The target is a bacterial winged helix-turn-helix domain-containing protein.

Target sequence: MDTNLIARNAMRIWQLMNNGTTWCYDKLKRATELSDREINAALGWLAREDTVEILPDPVTQEDTYKVRHYWEGGL

Starting antibody Fv, numbered sequentially along its heavy (H:) and light (L:) chains: VH: QVQLQESGPGLVKPSETLSLTCSISGVSVRDVRLSWIRQSPGKGLEWIGYIQYGVGTSYNPSLKSRLTISVDTSKNQFSLKITSVTAADTAVYYCASARYTPHEQTVYWGQGTPVTVSS VL: EIVLTQSPATLSVSPGGRASLSCRASQSTSTPVSWYQQKPGQAPRLVIYGDSRLATDISPRFSGSRSGTDFNLTISRMQSGDFAVYFCQQNYNGIVTFGQGTKLEIK

This is the structural model for those sequences.
């Protein structure tokens, strides 16, 4: 796993979540079919860029994920 | 560089199924939203639907009952089926890929393939 | 369904002039509009997205704006390659529609 793969996975995860909804980790894992190592490296990239929000679910306290800079207008 | 190419029969008989495939290079079908759009001289551009791997499909409501869009990740292709076609389905059919990042949006189109519905 | 209505149907502009194309949405949404350029025999090409952001490799002579449900594409200092048909496009709740097009032709 190199920096190019991390960045590409980060952009893929961002685009996947770019639908205005909040995601749990299991949903991300199912949708991406990536390993835990790959997903968490990509989330770290997004967190460093400030392009993802990571917040606890108010009931379960598990991490949830939502994109910043959301677009909904293209094809 | 991203390239898309539509393929399929250019002539389809009324009441039969229109079936098209889009082959993609330069990007994985897992990483983009994939759309079908058609264009006829009288109707301009009409969005048919899209598929986004890991999310699902969205279909034009006026066509939804006749549509199937699916993706083949192993071939890096996606497809369109429209059942029970009529002359109204005569058009040039385009596939398109869209990539969204926090910094930009890019959209690539195929060259288009004409499809005629005729006896 | 959001209907996008473009005006005028045809706009004639001299080279070097300025073109202003209008697109109106049938309902107010917060979703952005994109603009596509199509030349004869070619697929459409994205020129503006997010109401006003330039697509990759598009001249800053192109600009876009929004006012309520009215959207505009402006092209300054018209060049020969700018004469084409232009379409606005939106996506609301996953349903995409296009305007019917404005043909921009040489005067």
């Amino acid at each position: 796993m190199d920096t190019n793969l991390i960045a590409r996975n980060a952009m893929r995860i961002w685009q996947l979540m770019n639908n205005g909804t909040t995601w749990c980790y299991d949903k991300l894992k199912r949708a991406t079919e990536l390993s835990d190592r790959e997903i968490n490296a990509a989330l770290g990239w997004l967190a460093r860029e400030d392009t993802v929000e990571i917040l606890p679910d108010p009931v379960t306290q598990e991490d949830t994920y939502k994109v910043r800079h959301y677009w909904e207008g293209g094809l | 560089q991203v390239q898309l190419q539509e393929s399929g029969p250019g002539l389809v008989k009324p009441s039969e199924t229109l079936s098209l495939t889009c082959s993609i290079s330069g990007v994985s079908v897992r990483d983009v939203r994939l759309s079908w759009i058609r264009q006829s001289p009288g109707k301009g551009l009409e969005w048919i639907g899209y598929i986004q791997y890991g999310v699902g499909t969205s279909y034009n409501p006026s066509l939804k009952s006749r549509l199937t869009i699916s993706v083949d990740t192993s071939k890096n292709q996606f497809s369109l089926k429209i059942t029970s076609v009529t002359a109204a389905d005569t058009a040039v059919y385009y596939c398109a890929s869209a990539r969204y990042t926090p910094h930009e949006q890019t959209v690539y189109w195929g060259q288009g393939t004409p499809v005629t519905v005729s006896s | 369904e959001i209907v996008l209505t473009q005006s005028p149907a045809t706009l004639s502009v001299s080279p070097g002039g300025r073109a202003s194309l209008s697109c109106r949405a049938s309902q107010s949404t917060s979703t952005p509009v994109s603009w596509y350029q199509q030349k004869p025999g070619q697929a459409p090409r994205l020129v503006i997205y997010g109401d006003s952001r330039l697509a990759t490799d598009i001249s800053p002579r192109f600009s876009g704006s929004r006012s309520g449900t009215d959207f505009n594409l402006t092209i300054s200092r018209m060049q020969s390659g700018d004469f084409a048909v232009y379409f606005c496009q939106q996506n609301y709740n996953g349903i995409v529609t296009f305007g019917q097009g404005t043909k921009l032709e040489i005067k």

All structures and binding effects here are computed, not measured.

The first variant changes H:Arg30 to Lys, H:Ala96 to Met and H:Tyr100 to Ile. H:Arg30 forms a salt bridge with target Glu33, H:Ala96 grazes Leu75, and H:Tyr100, in CDR-H3, lies against Gln15 and Gly74 and hydrogen-bonds to the Leu75 backbone. It scores far below the starting design, which remains the incumbent. No reliable pose emerges; losing the tyrosine's reach and hydroxyl may contribute.

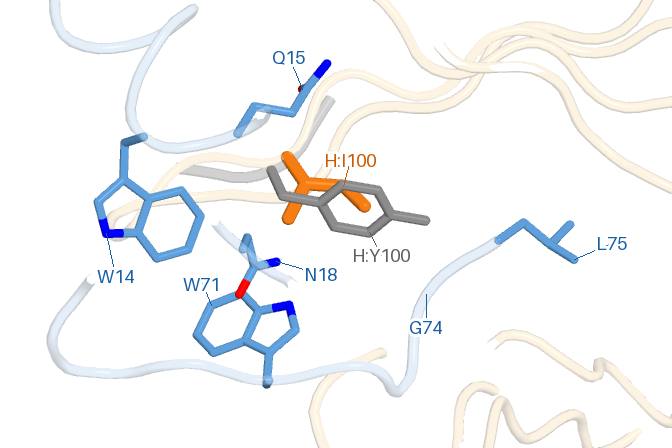
H:Tyr100 to Ile near Gln15, Gly74 and Leu75, with the old side chain gray, the new one orange and target residues blue. Throughout, dashed lines are the polar contacts of just the one model drawn; some don't hold up in repeat predictions, and the text doesn't count them.

Next come H:Tyr53 to Phe, L:Asn91 to Val and L:Val96 to Ile. The old residues, in order, hydrogen-bond to Glu33, hydrogen-bond to the Gly74 backbone and contact Leu75. The modelled interface improves, making this the incumbent. H:Phe53 still rests on Glu33, L:Val91 lines Glu72 through Gly74, and L:Ile96 meets Leu75, now joined by H:Ala98. Nonpolar packing around the target's C-terminal tail may outweigh the lost hydrogen bonds, though no single change can be credited.

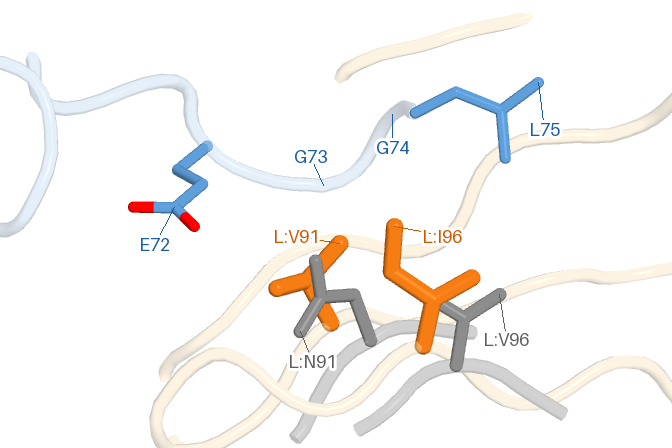
L:Asn91 to Val and L:Val96 to Ile beside Glu72 through Leu75.

H:Ser35 to Tyr, H:Ala98 to Ile and H:Tyr100 to Glu alter two small neighbors of Leu75 and the ring against Gln15 and Gly74. The variant ranks far worse. H:Tyr35 reaches Leu75, H:Ile98 meets Gly74, and H:Glu100 trades the tail for Trp14 and Asn18. H:Arg33 and H:Trp109 lose their packing with Leu75, suggesting that added bulk disturbs its pocket.

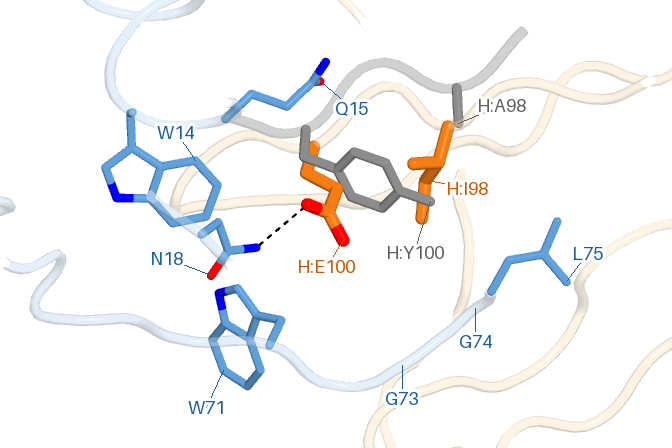
H:Tyr100 to Glu and H:Ala98 to Ile near Trp14, Gln15, Asn18 and Gly74.

The next variant carries H:Phe53 to Arg, H:Thr101 to Tyr and H:Val107 to Leu. The old residues touch Glu33, Met11 and, faintly, Leu75. It comes out far behind in the prediction and lacks a dependable pose. Arginine could in principle pair with Glu33, but the larger CDR-H3 residues may not fit.

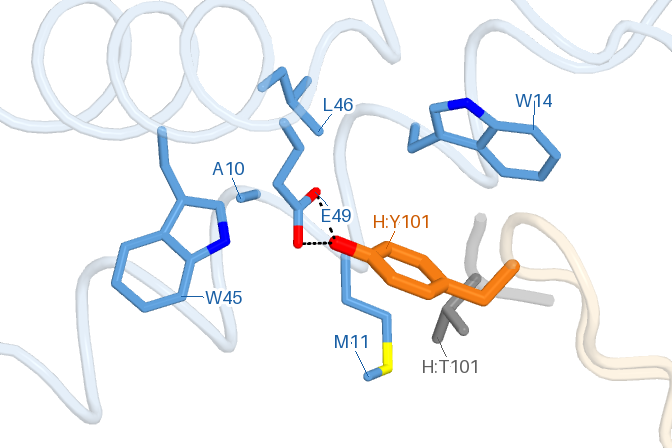
H:Thr101 to Tyr near Met11 and Trp14.

H:Arg30 to Ile, H:Tyr100 to Leu and H:Pro102 to Leu replace the Glu33 salt bridge, the ring spanning Gln15 and the tail, and a proline against Trp14 and Thr51. The modelled interface deteriorates sharply, leaving placement uncertain. Leucines may supply neither the tyrosine's polar tip nor the proline's restraint on the loop.

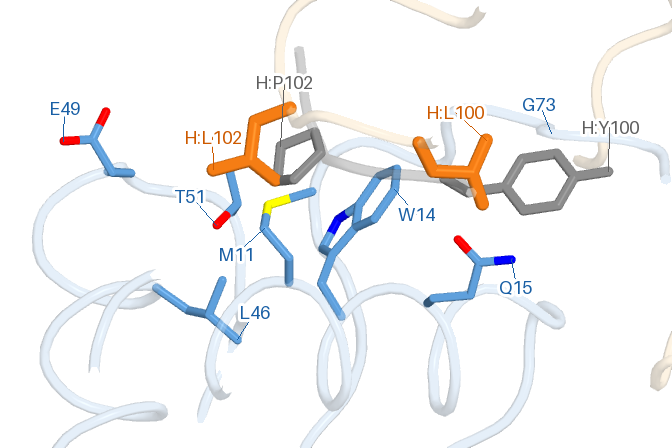
H:Tyr100 to Leu and H:Pro102 to Leu near Trp14, Gln15 and Thr51.

H:Ala96 to Tyr, H:Val107 to Gln and L:Ile96 to Val all border Leu75, the heavy-chain pair only marginally. This combination scores far below the incumbent, with no convincing pose. Valine is accommodated in the starting design, so crowding by tyrosine or burial of glutamine seems likelier to explain so large a drop.

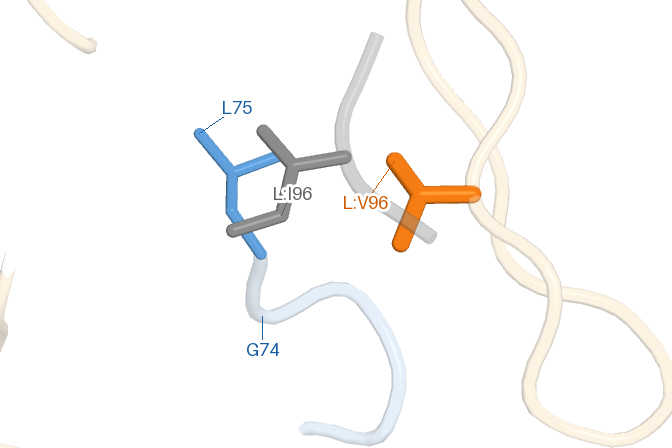
L:Ile96 to Val beside Gly74 and Leu75.

Another variant combines H:Phe53 to Glu, H:Pro102 to Leu and L:Ser34 to Gly. H:Phe53 rests on Glu33, H:Pro102 on Trp14 and Thr51, and L:Ser34 hydrogen-bonds to the Gly73 backbone. It ranks much worse, and its pose is unresolved. Glutamate may repel Glu33, while glycine lacks the serine's hydroxyl.

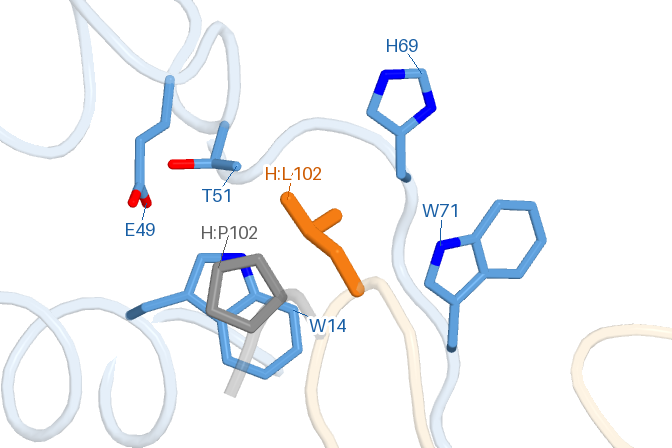
H:Pro102 to Leu near Trp14, Thr51 and Trp71.

H:Arg30 to Gln, H:Ser35 to Asn and H:Gly54 to Pro follow. H:Arg30 pairs with Glu33 but sits near the like-charged Arg12; H:Ser35 skims Leu75, and H:Gly54 skims Leu16, Trp23 and Ala31. The variant comes out ahead in the prediction and becomes the incumbent. H:Gln30 keeps a backbone hydrogen bond to Arg12, H:Asn35 packs against Leu75, and H:Pro54 meets Thr32 and Glu33. H:Arg33 gains bonds to the Gln15 and Asn18 backbones. Less repulsion, a fuller pocket and a stiffer CDR-H2 may together repay the lost salt bridge.

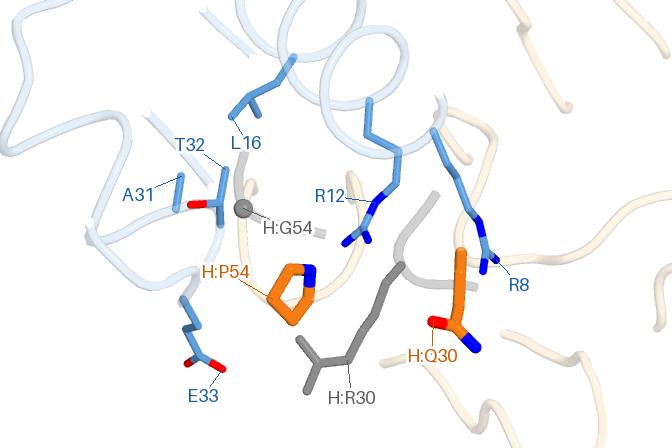
H:Arg30 to Gln and H:Gly54 to Pro near Arg12, Thr32 and Glu33.

H:Gln30 to Arg, L:Val91 to Asn and L:Ile96 to Val restore starting residues at positions touching Arg12, Asn19 and Gly73, and Leu75, respectively. The result scores far below the incumbent. H:Arg30 does not recover its salt bridge, and L:Val96 hardly reaches Leu75. L:Asn91 bonds to the tail's backbone, but this apparently cannot offset looser packing around Leu75, which H:Ile37 also loses.

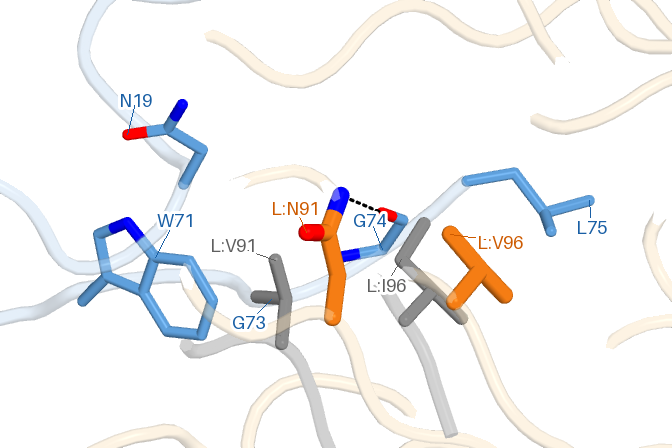
L:Val91 to Asn and L:Ile96 to Val near Asn19, Gly73, Gly74 and Leu75.

With H:Val32 to Leu, L:Pro32 to Ser and L:Arg53 to Leu, the residues replaced brush Gln15, lie along Glu72 and Gly73, and rest on Trp71. The variant ranks far worse and has no trustworthy pose. The light chain may lose support for the tail, including arginine's long, flat surface against tryptophan.

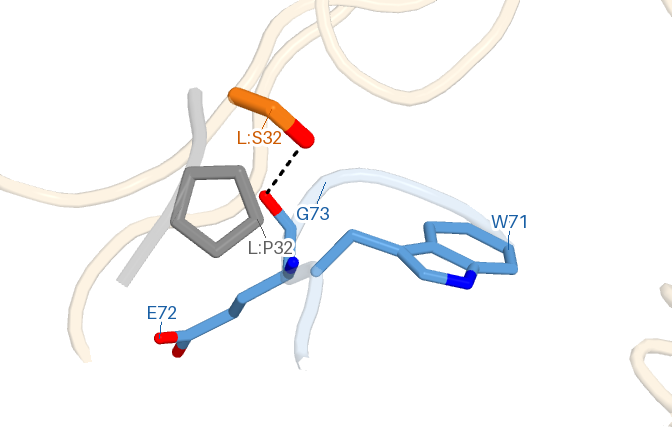
L:Pro32 to Ser beside Trp71, Glu72 and Gly73.

The next changes are H:Phe53 to Leu, L:Ser30 to Thr and L:Val91 to Ser. H:Phe53 now only grazes Arg12, L:Ser30 has no consistent contact, and L:Val91 touches Asn19 and Gly73. The prediction puts this variant far behind, without a settled pose. Losing valine's nonpolar bulk is a plausible cause.

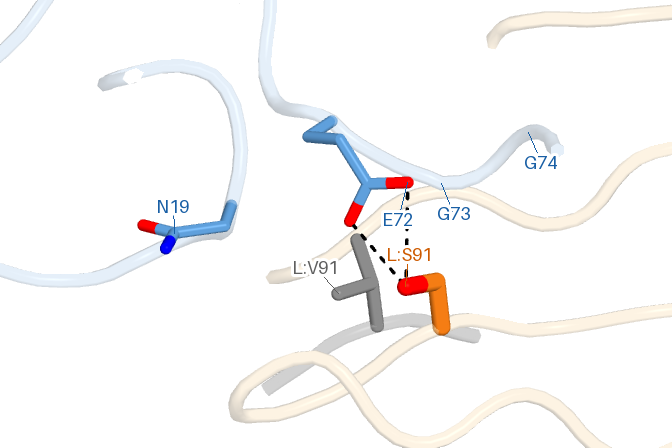
L:Val91 to Ser near Asn19 and Gly73.

H:Asp31 to Ala, H:Asn35 to Gly and H:Gly56 to Ser act on a salt bridge with Arg8, a Leu75 contact and a faint approach to Leu16 and Ala31. The modelled interface deteriorates greatly. H:Ala31 keeps only its backbone bond to Gln15, H:Gly35 scarcely meets Leu75, and H:Ser56 adds little. The missing charge and emptier pocket probably both cost.

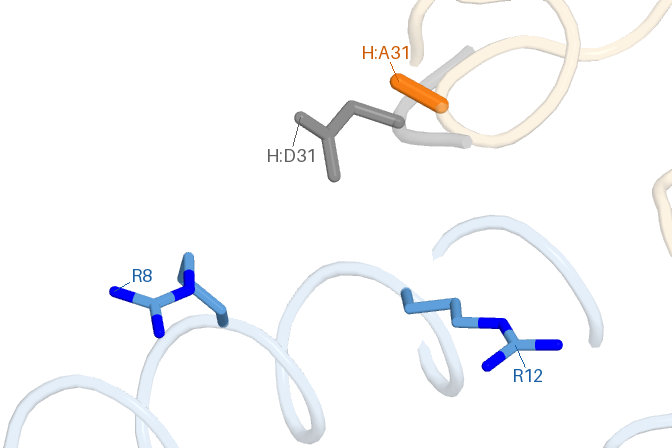
H:Asp31 to Ala near Arg8 and Arg12.

Next are H:Val32 to Thr, H:Arg33 to Ile and H:Tyr50 to His. H:Val32 brushes Gln15, H:Arg33 contacts Leu75 and bonds to the Gln15 and Asn18 backbones, and H:Tyr50 bonds to Asn19. The variant scores well below the incumbent, a large drop. H:Thr32 still brushes Gln15, H:Ile33 merely leans on it, and H:His50 grazes Leu75. Losing the hydrogen bonds around the end of the target's helix is the likely reason.

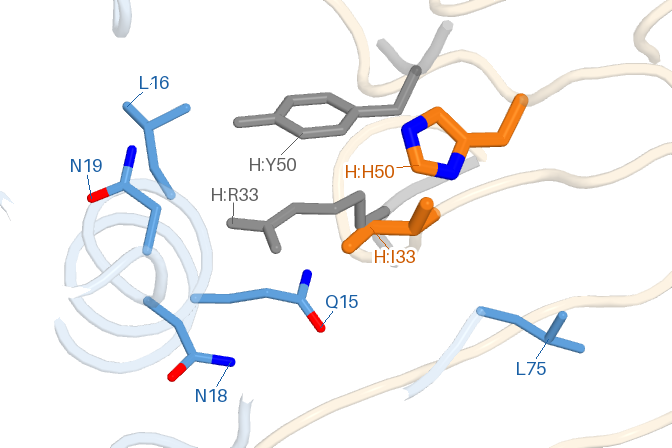
H:Arg33 to Ile and H:Tyr50 to His near Gln15, Asn18, Asn19 and Leu75.

H:Tyr50 to Gln, H:Gly56 to Asp and L:Pro32 to Ser replace the Asn19 partner, a glycine near Leu16 and the proline along Glu72 and Gly73. This set ranks far worse. H:Asp56 meets Leu16 and L:Ser32 bonds to the Trp71 and Glu72 backbones, but H:Gln50 misses Asn19, and H:Arg33 and H:Ile37 lose Leu75. A charge against leucine and a shifted tail may outweigh the new bonds.

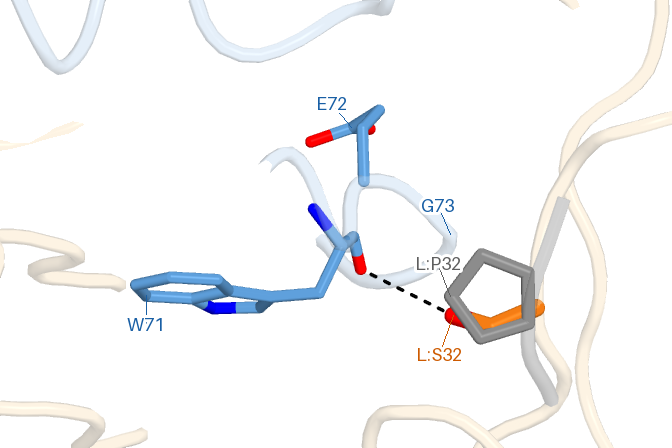
L:Pro32 to Ser near Trp71, Glu72 and Gly73, with the old binder laid onto the new pose.

Another set is H:Arg33 to Ser, H:Ala98 to Met and L:Tyr49 to Leu. Both heavy-chain residues touch Leu75, with H:Arg33 also reaching Gln15 and Asn18; framework L:Tyr49 makes no lasting contact. The variant comes out far behind in the prediction, its placement unclear. Serine is probably too short for arginine's role, and methionine may crowd the tail.

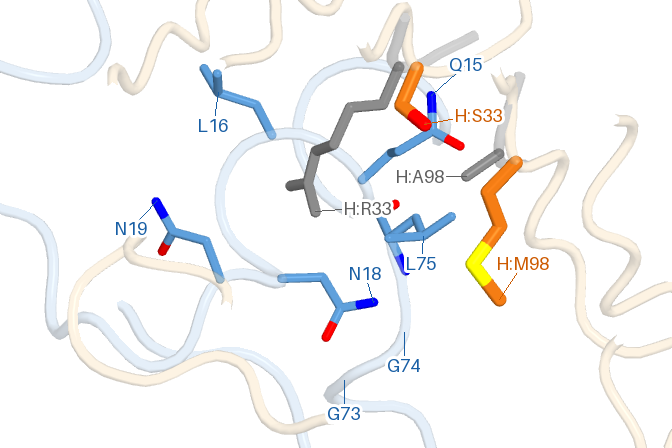
H:Arg33 to Ser and H:Ala98 to Met near Gln15, Asn18 and Leu75, with the variant laid onto the earlier design's pose.

H:Val32 to Leu, H:Arg33 to Tyr and H:Thr101 to Met change a marginal Gln15 neighbor, the same arginine and a Met11 contact. The variant scores far below the incumbent and yields no credible pose. Like isoleucine and serine, tyrosine probably cannot donate arginine's several hydrogen bonds, although none of these changes is tested alone.

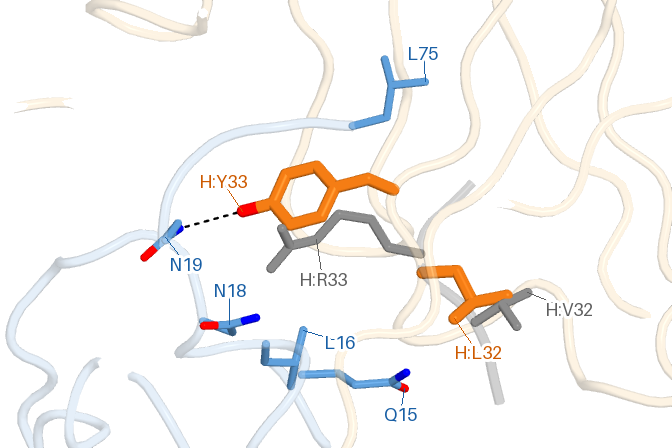
H:Arg33 to Tyr and H:Val32 to Leu near Gln15, Asn18 and Leu75.

The incumbent is therefore the best design, carrying H:Gln30, H:Asn35, H:Phe53, H:Pro54, L:Val91 and L:Ile96. It ranks far better than the start, with moderate confidence in its predicted interface.

Final sequence: VH: QVQLQESGPGLVKPSETLSLTCSISGVSVQDVRLNWIRQSPGKGLEWIGYIQFPVGTSYNPSLKSRLTISVDTSKNQFSLKITSVTAADTAVYYCASARYTPHEQTVYWGQGTPVTVSS VL: EIVLTQSPATLSVSPGGRASLSCRASQSTSTPVSWYQQKPGQAPRLVIYGDSRLATDISPRFSGSRSGTDFNLTISRMQSGDFAVYFCQQVYNGIITFGQGTKLEIK

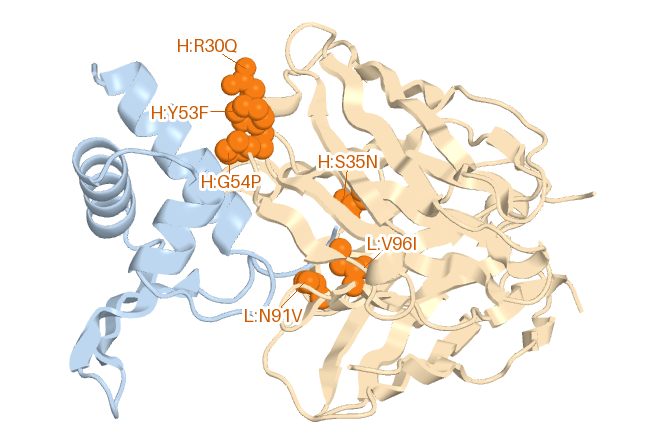
The final complex, with the target pale blue, the binder pale orange and side chains that differ from the start as orange spheres.

The predictions favor a snug, largely nonpolar pocket for target Leu75, lined by H:Asn35, H:Ala98, L:Ile96 and framework H:Ile37, H:Trp109 and L:Tyr36. The preceding tail suits compact L:Pro32 and L:Val91, with L:Arg53 against Trp71. Gln15, Asn18 and Asn19 call for long hydrogen-bond donors at H:Arg33 and H:Tyr50, with the H:Tyr100 ring between Gln15 and Gly74. Near Arg8 and Arg12, acidic H:Asp31 and neutral H:Gln30 are favored, while H:Pro54 and H:Pro102 offer rigid surfaces to Glu33 and Trp14. Because changes come in groups, these preferences are inferences. The predictions argue against overfilling or hollowing the Leu75 pocket, replacing H:Arg33 or H:Tyr100, and trading close packing along the tail for extra polar contacts.